User: The target is an SRPBCC family protein from Actinomycetes.

Target sequence: MITVEHVAAYPAAPEAVFAVLADLERHPDWQADVLSAHVDGPVRQDATVTQVRKVMGKRAEITLTVAELVPGERLVLRTAPGTRPGVTQRYTVTADGPGSRVEFRLELDGVPKLAEHLVRAQLGKQVPLLFDRLGALVAAR

Starting minibinder sequence: SEEDEGETPEERRRKLEAAKRFVARMKRALAKGDPDRYFDENPEAYEEFERNHQRDAERIMDSSELREIFRRALATGDWDEAERRLAQ

Structure prediction before any mutation:
Amino acid sequence: MITVEHVAAYPAAPEAVFAVLADLERHPDWQADVLSAHVDGPVRQDATVTQVRKVMGKRAEITLTVAELVPGERLVLRTAPGTRPGVTQRYTVTADGPGSRVEFRLELDGVPKLAEHLVRAQLGKQVPLLFDRLGALVAAR
Amino acid sequence: SEEDEGETPEERRRKLEAAKRFVARMKRALAKGDPDRYFDENPEAYEEFERNHQRDAERIMDSSELREIFRRALATGDWDEAERRLAQ
Repeated sequence: MITVEHVAAYPAAPEAVFAVLADLERHPDWQADVLSAHVDGPVRQDATVTQVRKVMGKRAEITLTVAELVPGERLVLRTAPGTRPGVTQRYTVTADGPGSRVEFRLELDGVPKLAEHLVRAQLGKQVPLLFDRLGALVAAR
Repeated sequence: SEEDEGETPEERRRKLEAAKRFVARMKRALAKGDPDRYFDENPEAYEEFERNHQRDAERIMDSSELREIFRRALATGDWDEAERRLAQ
């Protein structure tokens, strides 16, 4: 299993940052590997989002479930059972003075052992860049 | 690449050396036939492999040029092609 963690701080209030995180259909705006995202109905616990992602140079359709939603504080997205690799994305937003702190944890299960090292290294470079883009998007609101 | 523009010749050489070691280790591991089983049965060998492989992977991913070579190698499984491209 691969685990990648990142912590970012933003001048915006937690509610403003969380609103962008929870707007699942706008994830392509700050997650460069997500080409499109669609949610049927409101974003809530057990809702699903269908993403088209660029994975290893190919397009793949990935379904994620909202496994946990605590408004303004926590969002957990998890792949459907049987998806390979299994992916869990965990966001926690807290106040940091007048601004916000976002803690992010990405877990990938079922990546082949020989591929883990490059995948972990690649995600370690990409994830901070995603949160830089998130900061720019939040600031532009 | 804009990302690579601040890279010194020494930094470039170190990254290339890490990439060559990484490919050599990949090819040796794949030559075992079932490398996942081999490492499951030999945890000390896996710990050493994993440590050295991860260190070199992080250096590879500091270069946009090397990232593309290795992205293709992962997608195709063709580590001989990766080796040839690194020799250029």

Model: Every structure and binding outcome here is a prediction from modeling, not a measurement.

User: What does the binder mutation His53Gln do?

Model: His53, in the binder's third helix, rests against target His117. With glutamine there, predicted binding is reduced, so the starting sequence remains the working design. Gln53 still meets His117, but binder Ala29 and Ile60 lose touch with target Leu114 and Leu118, respectively, and binder Glu50 sits near the like-charged target Glu116. The histidine ring may help seat the surrounding interface.

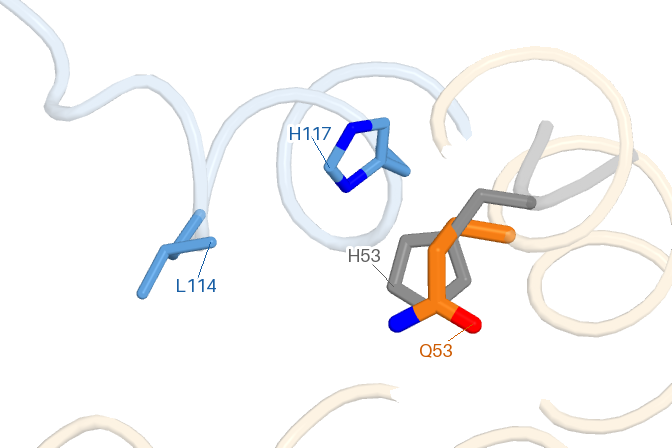
His53Gln is shown with the old side chain in gray, the new one in orange, and target Leu114 and His117 in blue. Throughout, dashed lines are the polar contacts of just the one model drawn; the text counts only contacts that most of the models share.

User: How about Ala87Glu, in the fifth helix?

Model: Ala87 makes no lasting contact with the target. Predicted binding is unchanged, and the working design stays as it is. Glutamate finds no stable partner either, which probably explains why the added charge matters so little.

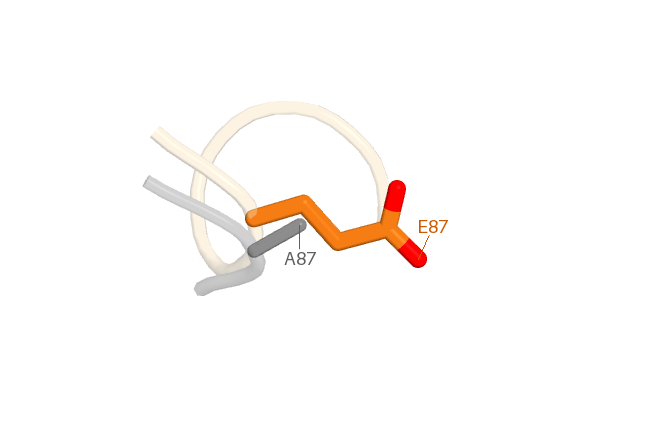
Ala87Glu is shown, with no target residue near enough to draw.

User: What happens with Pro35Val and Ile60Phe together?

Model: Pro35, in the second helix, lies against target Leu114, and Ile60, in the third, against target Leu118. The double mutant severely underperforms in silico and is dropped. Its placement on the target is too uncertain to describe new contacts. Losing proline could alter the backbone, or phenylalanine could crowd Leu118, but neither mutation can be singled out.

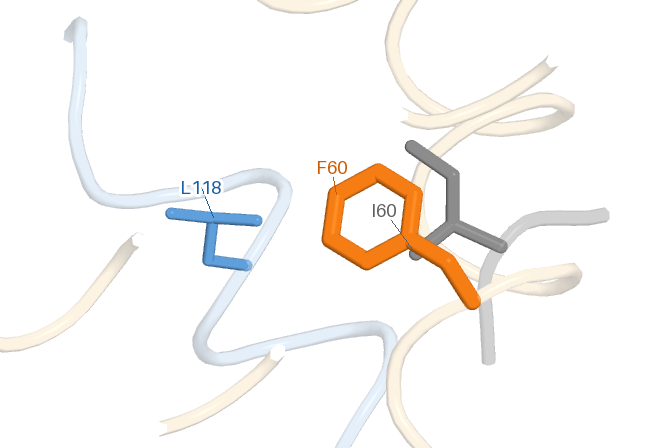
Ile60Phe is shown beside target Leu118.

User: And Arg71Met combined with Ala87Glu?

Model: Arg71, in the fourth helix, only grazes target Met56 and Gly57, while Ala87 has no regular partner. Predicted binding is improved, and both mutations enter the working design. Met71 settles against target Gln122, whereas Glu87 stays uninvolved. Since Ala87Glu alone makes no difference, Arg71Met is the likely cause, perhaps because an uncharged, flexible side chain fits more readily beside the target's nonpolar patch.

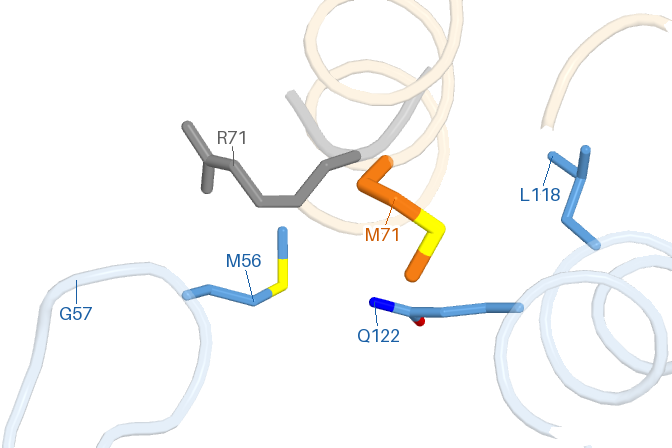
Arg71Met is shown with target Met56, Gly57, Leu118 and Gln122.

User: What does Phe70Met do next door?

Model: Phe70 is one of several binder residues surrounding target Leu118. The mutation leaves predicted binding essentially unchanged, so phenylalanine stays. Met70 reaches the same leucine, suggesting that an adaptable hydrophobic chain can stand in for the ring.

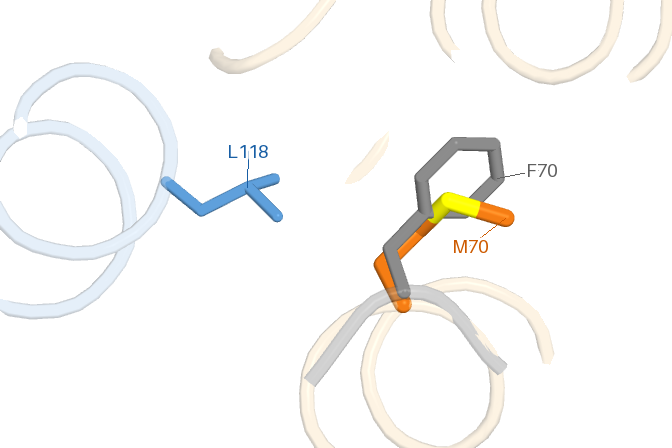
Phe70Met is shown next to target Leu118.

User: How does Glu50Gln fare?

Model: In the working design, Glu50 of the third helix touches target His117 and forms a salt bridge with target Arg120. The mutation is predicted to diminish binding sharply and is set aside. Gln50 keeps the His117 contact and adds a backbone hydrogen bond to it, but the salt bridge disappears. At target Lys113, binder Asp36 trades packing for a hydrogen bond to the backbone, and binder Phe39 gains a contact. Removing a negative charge near Arg120 may cost more than these additions return.

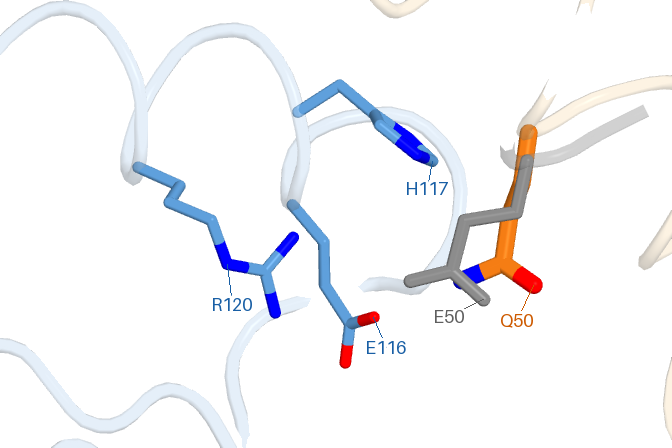
Glu50Gln is shown with target Glu116, His117 and Arg120.

User: What about the opposite exchange one turn along, Gln54Glu?

Model: Gln54 lies against target His117 and hydrogen-bonds to both its backbone and target Arg120. Predicted binding is greatly reduced, so glutamine is retained. Glu54 still touches His117 but makes neither hydrogen bond. Binder Glu50 also loses its salt bridge, and binder Ile60 its contact with target Leu118. An amide can both donate and accept hydrogen bonds, while a carboxylate only accepts, and this site appears to use both abilities.

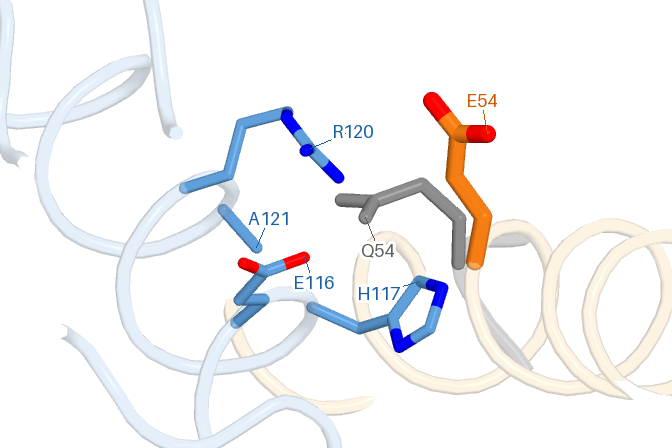
Gln54Glu is shown among target Glu116, His117, Arg120 and Ala121.

User: What comes of Phe39Met, in the second helix?

Model: Phe39 just brushes target Leu114. This mutant underperforms in silico and is not kept. Met39 makes only glancing contact with target Lys113. Farther off, binder Phe22 gains a contact with target His117, and binder Asp62 loses its salt bridge to target Lys125. With so little direct contact, the ring may matter mainly for holding the binder's helices in position.

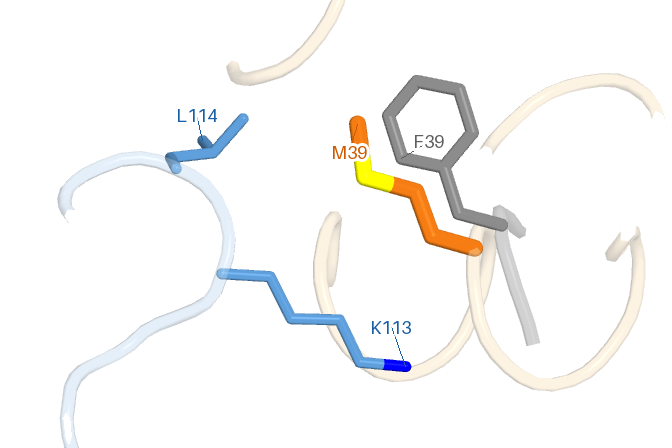
Phe39Met is shown near target Lys113 and Leu114.

User: And Tyr46Trp?

Model: Tyr46, in the third helix, leans on target Lys113. The mutant outperforms the working design in silico and takes its place. Trp46 spans target Lys113 and His117, so the broader ring plausibly helps by covering more surface. Binder Asp36 loses its Lys113 contact and binder Glu50 its salt bridge to target Arg120. That bridge is evidently dispensable here, so its loss may not fully explain the Glu50Gln result.

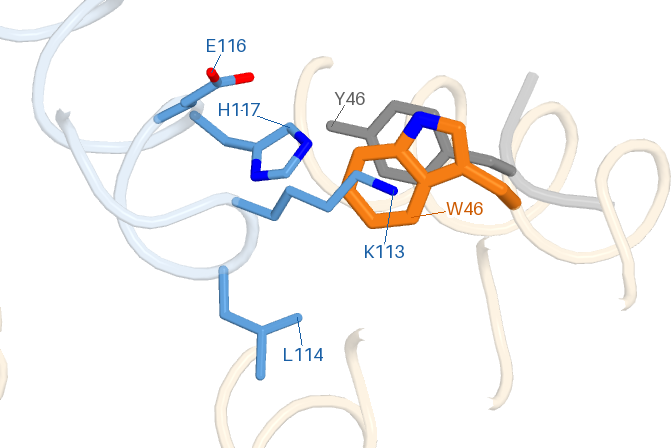
Tyr46Trp is shown with target Lys113, Leu114, Glu116 and His117.

User: What do Phe70Leu and Met71Phe do as a pair?

Model: Phe70 contacts target Leu118, and Met71 contacts target Gln122. Predicted binding is about the same, and neither mutation is carried forward. Leu70 maintains the Leu118 contact, Phe71 spreads across target Met56, Leu118, Val119 and Gln122, and binder Glu50 moves against target His117. The contacts do not explain why this wider coverage brings no gain, though the two mutations could offset each other.

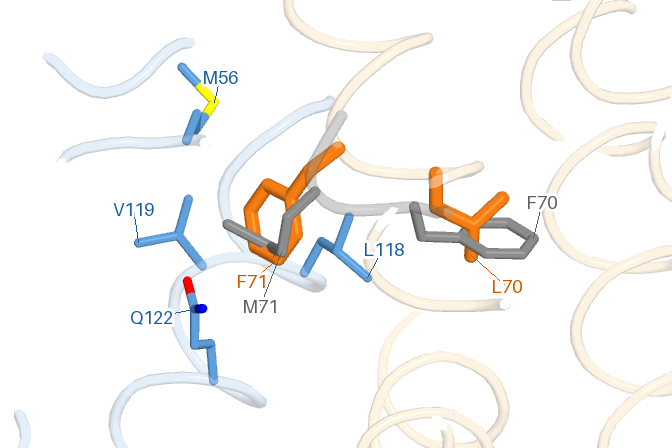
Met71Phe and Phe70Leu are shown with target Met56, Leu118, Val119 and Gln122.

User: How does Phe39Ile compare with the working design?

Model: Phe39 now skims target Lys113 and Leu114. Isoleucine is predicted to diminish binding substantially, so Phe39 stays. Ile39 sits more firmly against Lys113 and binder Glu50 meets target His117, but binder Gln54 loses its hydrogen bond to the His117 backbone. As with methionine, a polar contact elsewhere gives way, which supports a structural role for the phenylalanine.

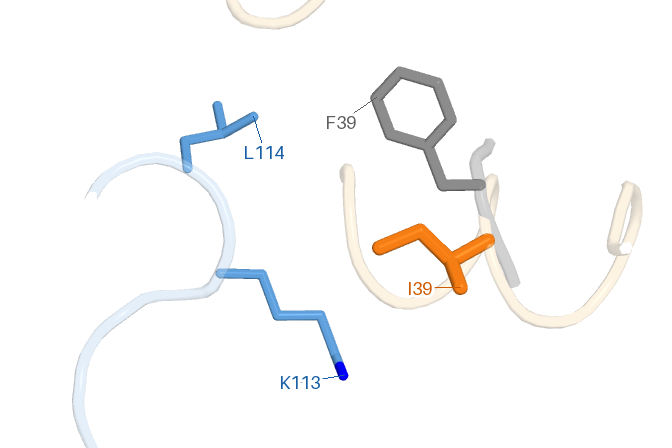
Phe39Ile is shown beside target Lys113 and Leu114.

User: What is the result for Phe70Ile?

Model: Phe70 still rests on target Leu118. Predicted binding is strongly reduced, and the mutant is discarded. Ile70 touches Leu118 too, but binder Met71 shifts from target Gln122 to Leu118, and binder Gln54 loses its bond to the backbone of target His117. Methionine is tolerated here, as is leucine alongside Met71Phe, so the trouble may be shape: isoleucine branches right beside the backbone and fits differently into a helix.

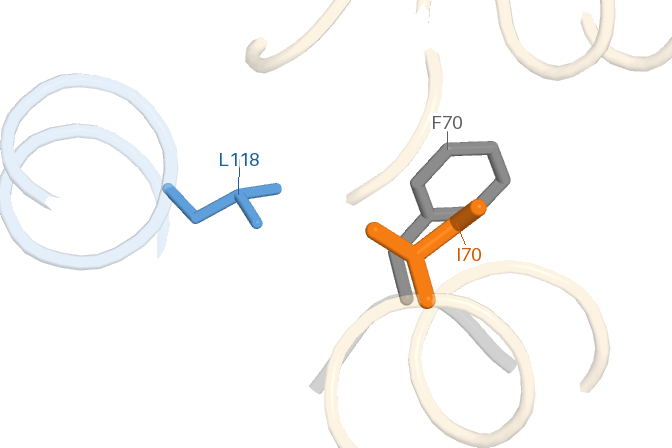
Phe70Ile is shown against target Leu118.

User: What if Glu50Gln is paired with Gln54Asp?

Model: Glu50 now has only marginal contact with target His117, while Gln54 touches that residue and hydrogen-bonds to its backbone and to target Arg120. The pair underperforms by a wide margin in silico and is not adopted. Both new residues contact His117, and Asp54 forms a salt bridge with Arg120, but the backbone bond is gone. A charge pair may be a poor substitute for it, although Glu50Gln is damaging alone in an earlier design and could share the blame.

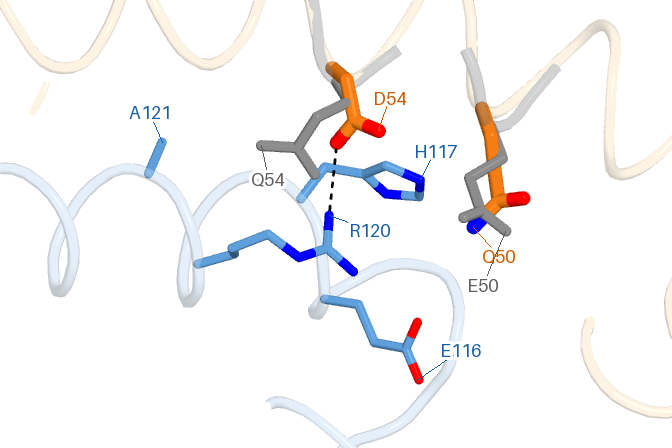
Gln54Asp and Glu50Gln are shown with target Glu116, His117, Arg120 and Ala121.

User: And Gln54Leu on its own?

Model: This replaces the same amide that links the target's His117 backbone and Arg120. Predicted binding is again greatly reduced, and Gln54 remains. Leucine keeps the nonpolar contact with His117, and binder Asp36 and Glu50 gain contacts with target Lys113 and His117, respectively, but both hydrogen bonds vanish. Similar bulk is apparently not enough without the amide.

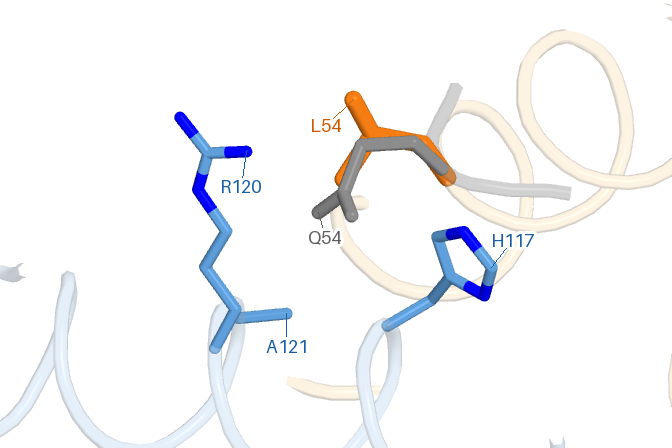
Gln54Leu is shown near target His117, Arg120 and Ala121.

User: What does Met26Gln do in the first helix?

Model: Met26 makes a hydrophobic contact with target Leu114. The mutation is predicted to boost binding and joins the working design. Gln26 hydrogen-bonds to the Leu114 backbone, while binder Asp36 and Gln54 pick up contacts with target Lys113 and Arg120, respectively. Glutamine has roughly methionine's reach, and it probably helps by satisfying a backbone polar group while other binder residues still cover the leucine side chain.

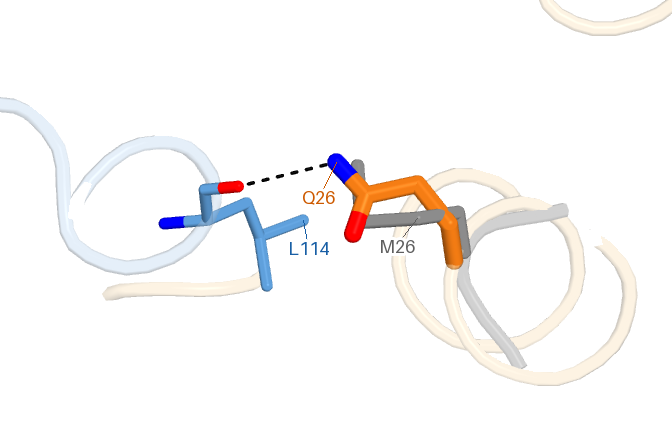
Met26Gln is shown beside target Leu114.

User: How do Trp46His and Ala57Ser fare together?

Model: Trp46 covers target Lys113 and His117, and Ala57, also in the third helix, nestles against target His117 and Leu118. In silico, this mutant heavily underperforms the working design, which stays in place. His46 retains only Lys113, and Ser57 only His117. Binder Glu50 gains a hydrogen bond to His117, but binder Gln54 loses both of its hydrogen bonds and its packing against target Arg120. The smaller ring, the added hydroxyl or both could be responsible.

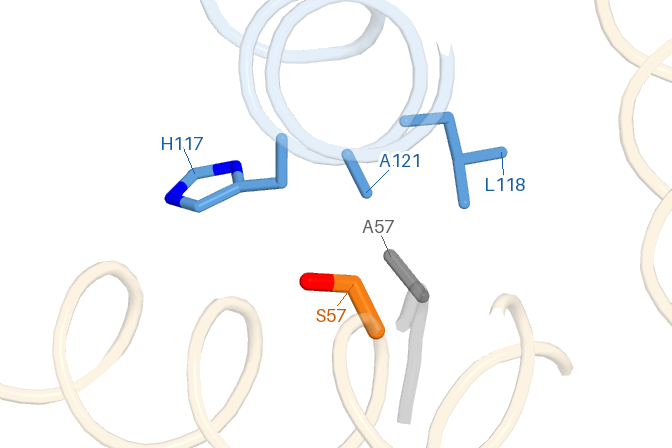
Ala57Ser is shown with target His117, Leu118 and Ala121.

User: What about Ala57Asp?

Model: The alanine's methyl group sits against target His117 and Leu118. With aspartate, predicted binding is reduced, so alanine is kept. Asp57 holds no consistent target contact, binder Phe22 leaves Leu118, and binder Gln54 disengages from His117. Binder Gln26 and Phe39 gain packing with target Leu114, and binder Glu50 hydrogen-bonds to His117. Burying a charge is costly, so the interface probably shifts to avoid it.

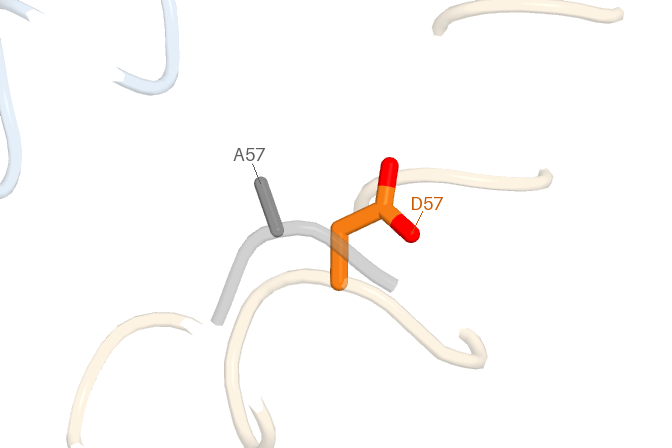
Ala57Asp is shown with the old binder overlaid on the new pose and no target residue close enough to draw.

User: Which design comes out best overall?

Model: It is the working design carrying Met26Gln, Tyr46Trp, Arg71Met and Ala87Glu. Its predicted binding is greatly improved over the start, and its interface is modeled with confidence.

Final sequence: SEEDEGETPEERRRKLEAAKRFVARQKRALAKGDPDRYFDENPEAWEEFERNHQRDAERIMDSSELREIFMRALATGDWDEAERRLEQ

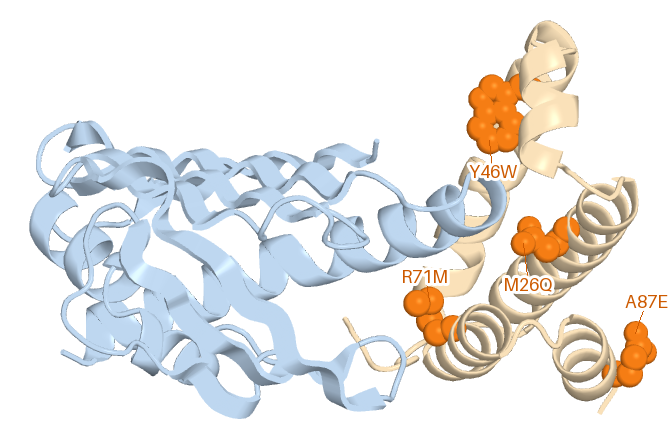
The final complex is shown with the target in pale blue, the binder in pale orange, and side chains that differ from the start as orange spheres.

User: What does this target want from a binder?

Model: The predictions favor a largely hydrophobic cradle around the target helix running from Lys113 to Lys125. Binder Ala29, Leu30, Pro35 and Phe49 surround target Leu114, while binder Phe22, Ala57, Ile60, Met61, Phe70 and Trp79 enclose target Leu118. A broad aromatic ring at binder position 46 covers target Lys113 and His117, histidine is preferred to glutamine at 53, and methionine appears preferable to arginine at 71.

They also favor amides that reach the target's backbone: binder Gln26 at target Leu114, and binder Gln54 at target His117, with a second bond to target Arg120. Binder Asp40 and Asp62 pair with target Lys113 and Lys125 at either end. Glutamate is favored over glutamine at binder position 50, although the final contacts do not show why, and Glu87 seems incidental.

In the binder, the predictions argue against replacing Gln54, putting aspartate at 57, using isoleucine at 70, changing Pro35 and Ile60 together to valine and phenylalanine, or giving up Phe39 merely because it hardly meets the target. Extra contacts alone do not reliably improve predicted binding, and the favored designs keep both target leucines covered and the Gln54 hydrogen bonds intact.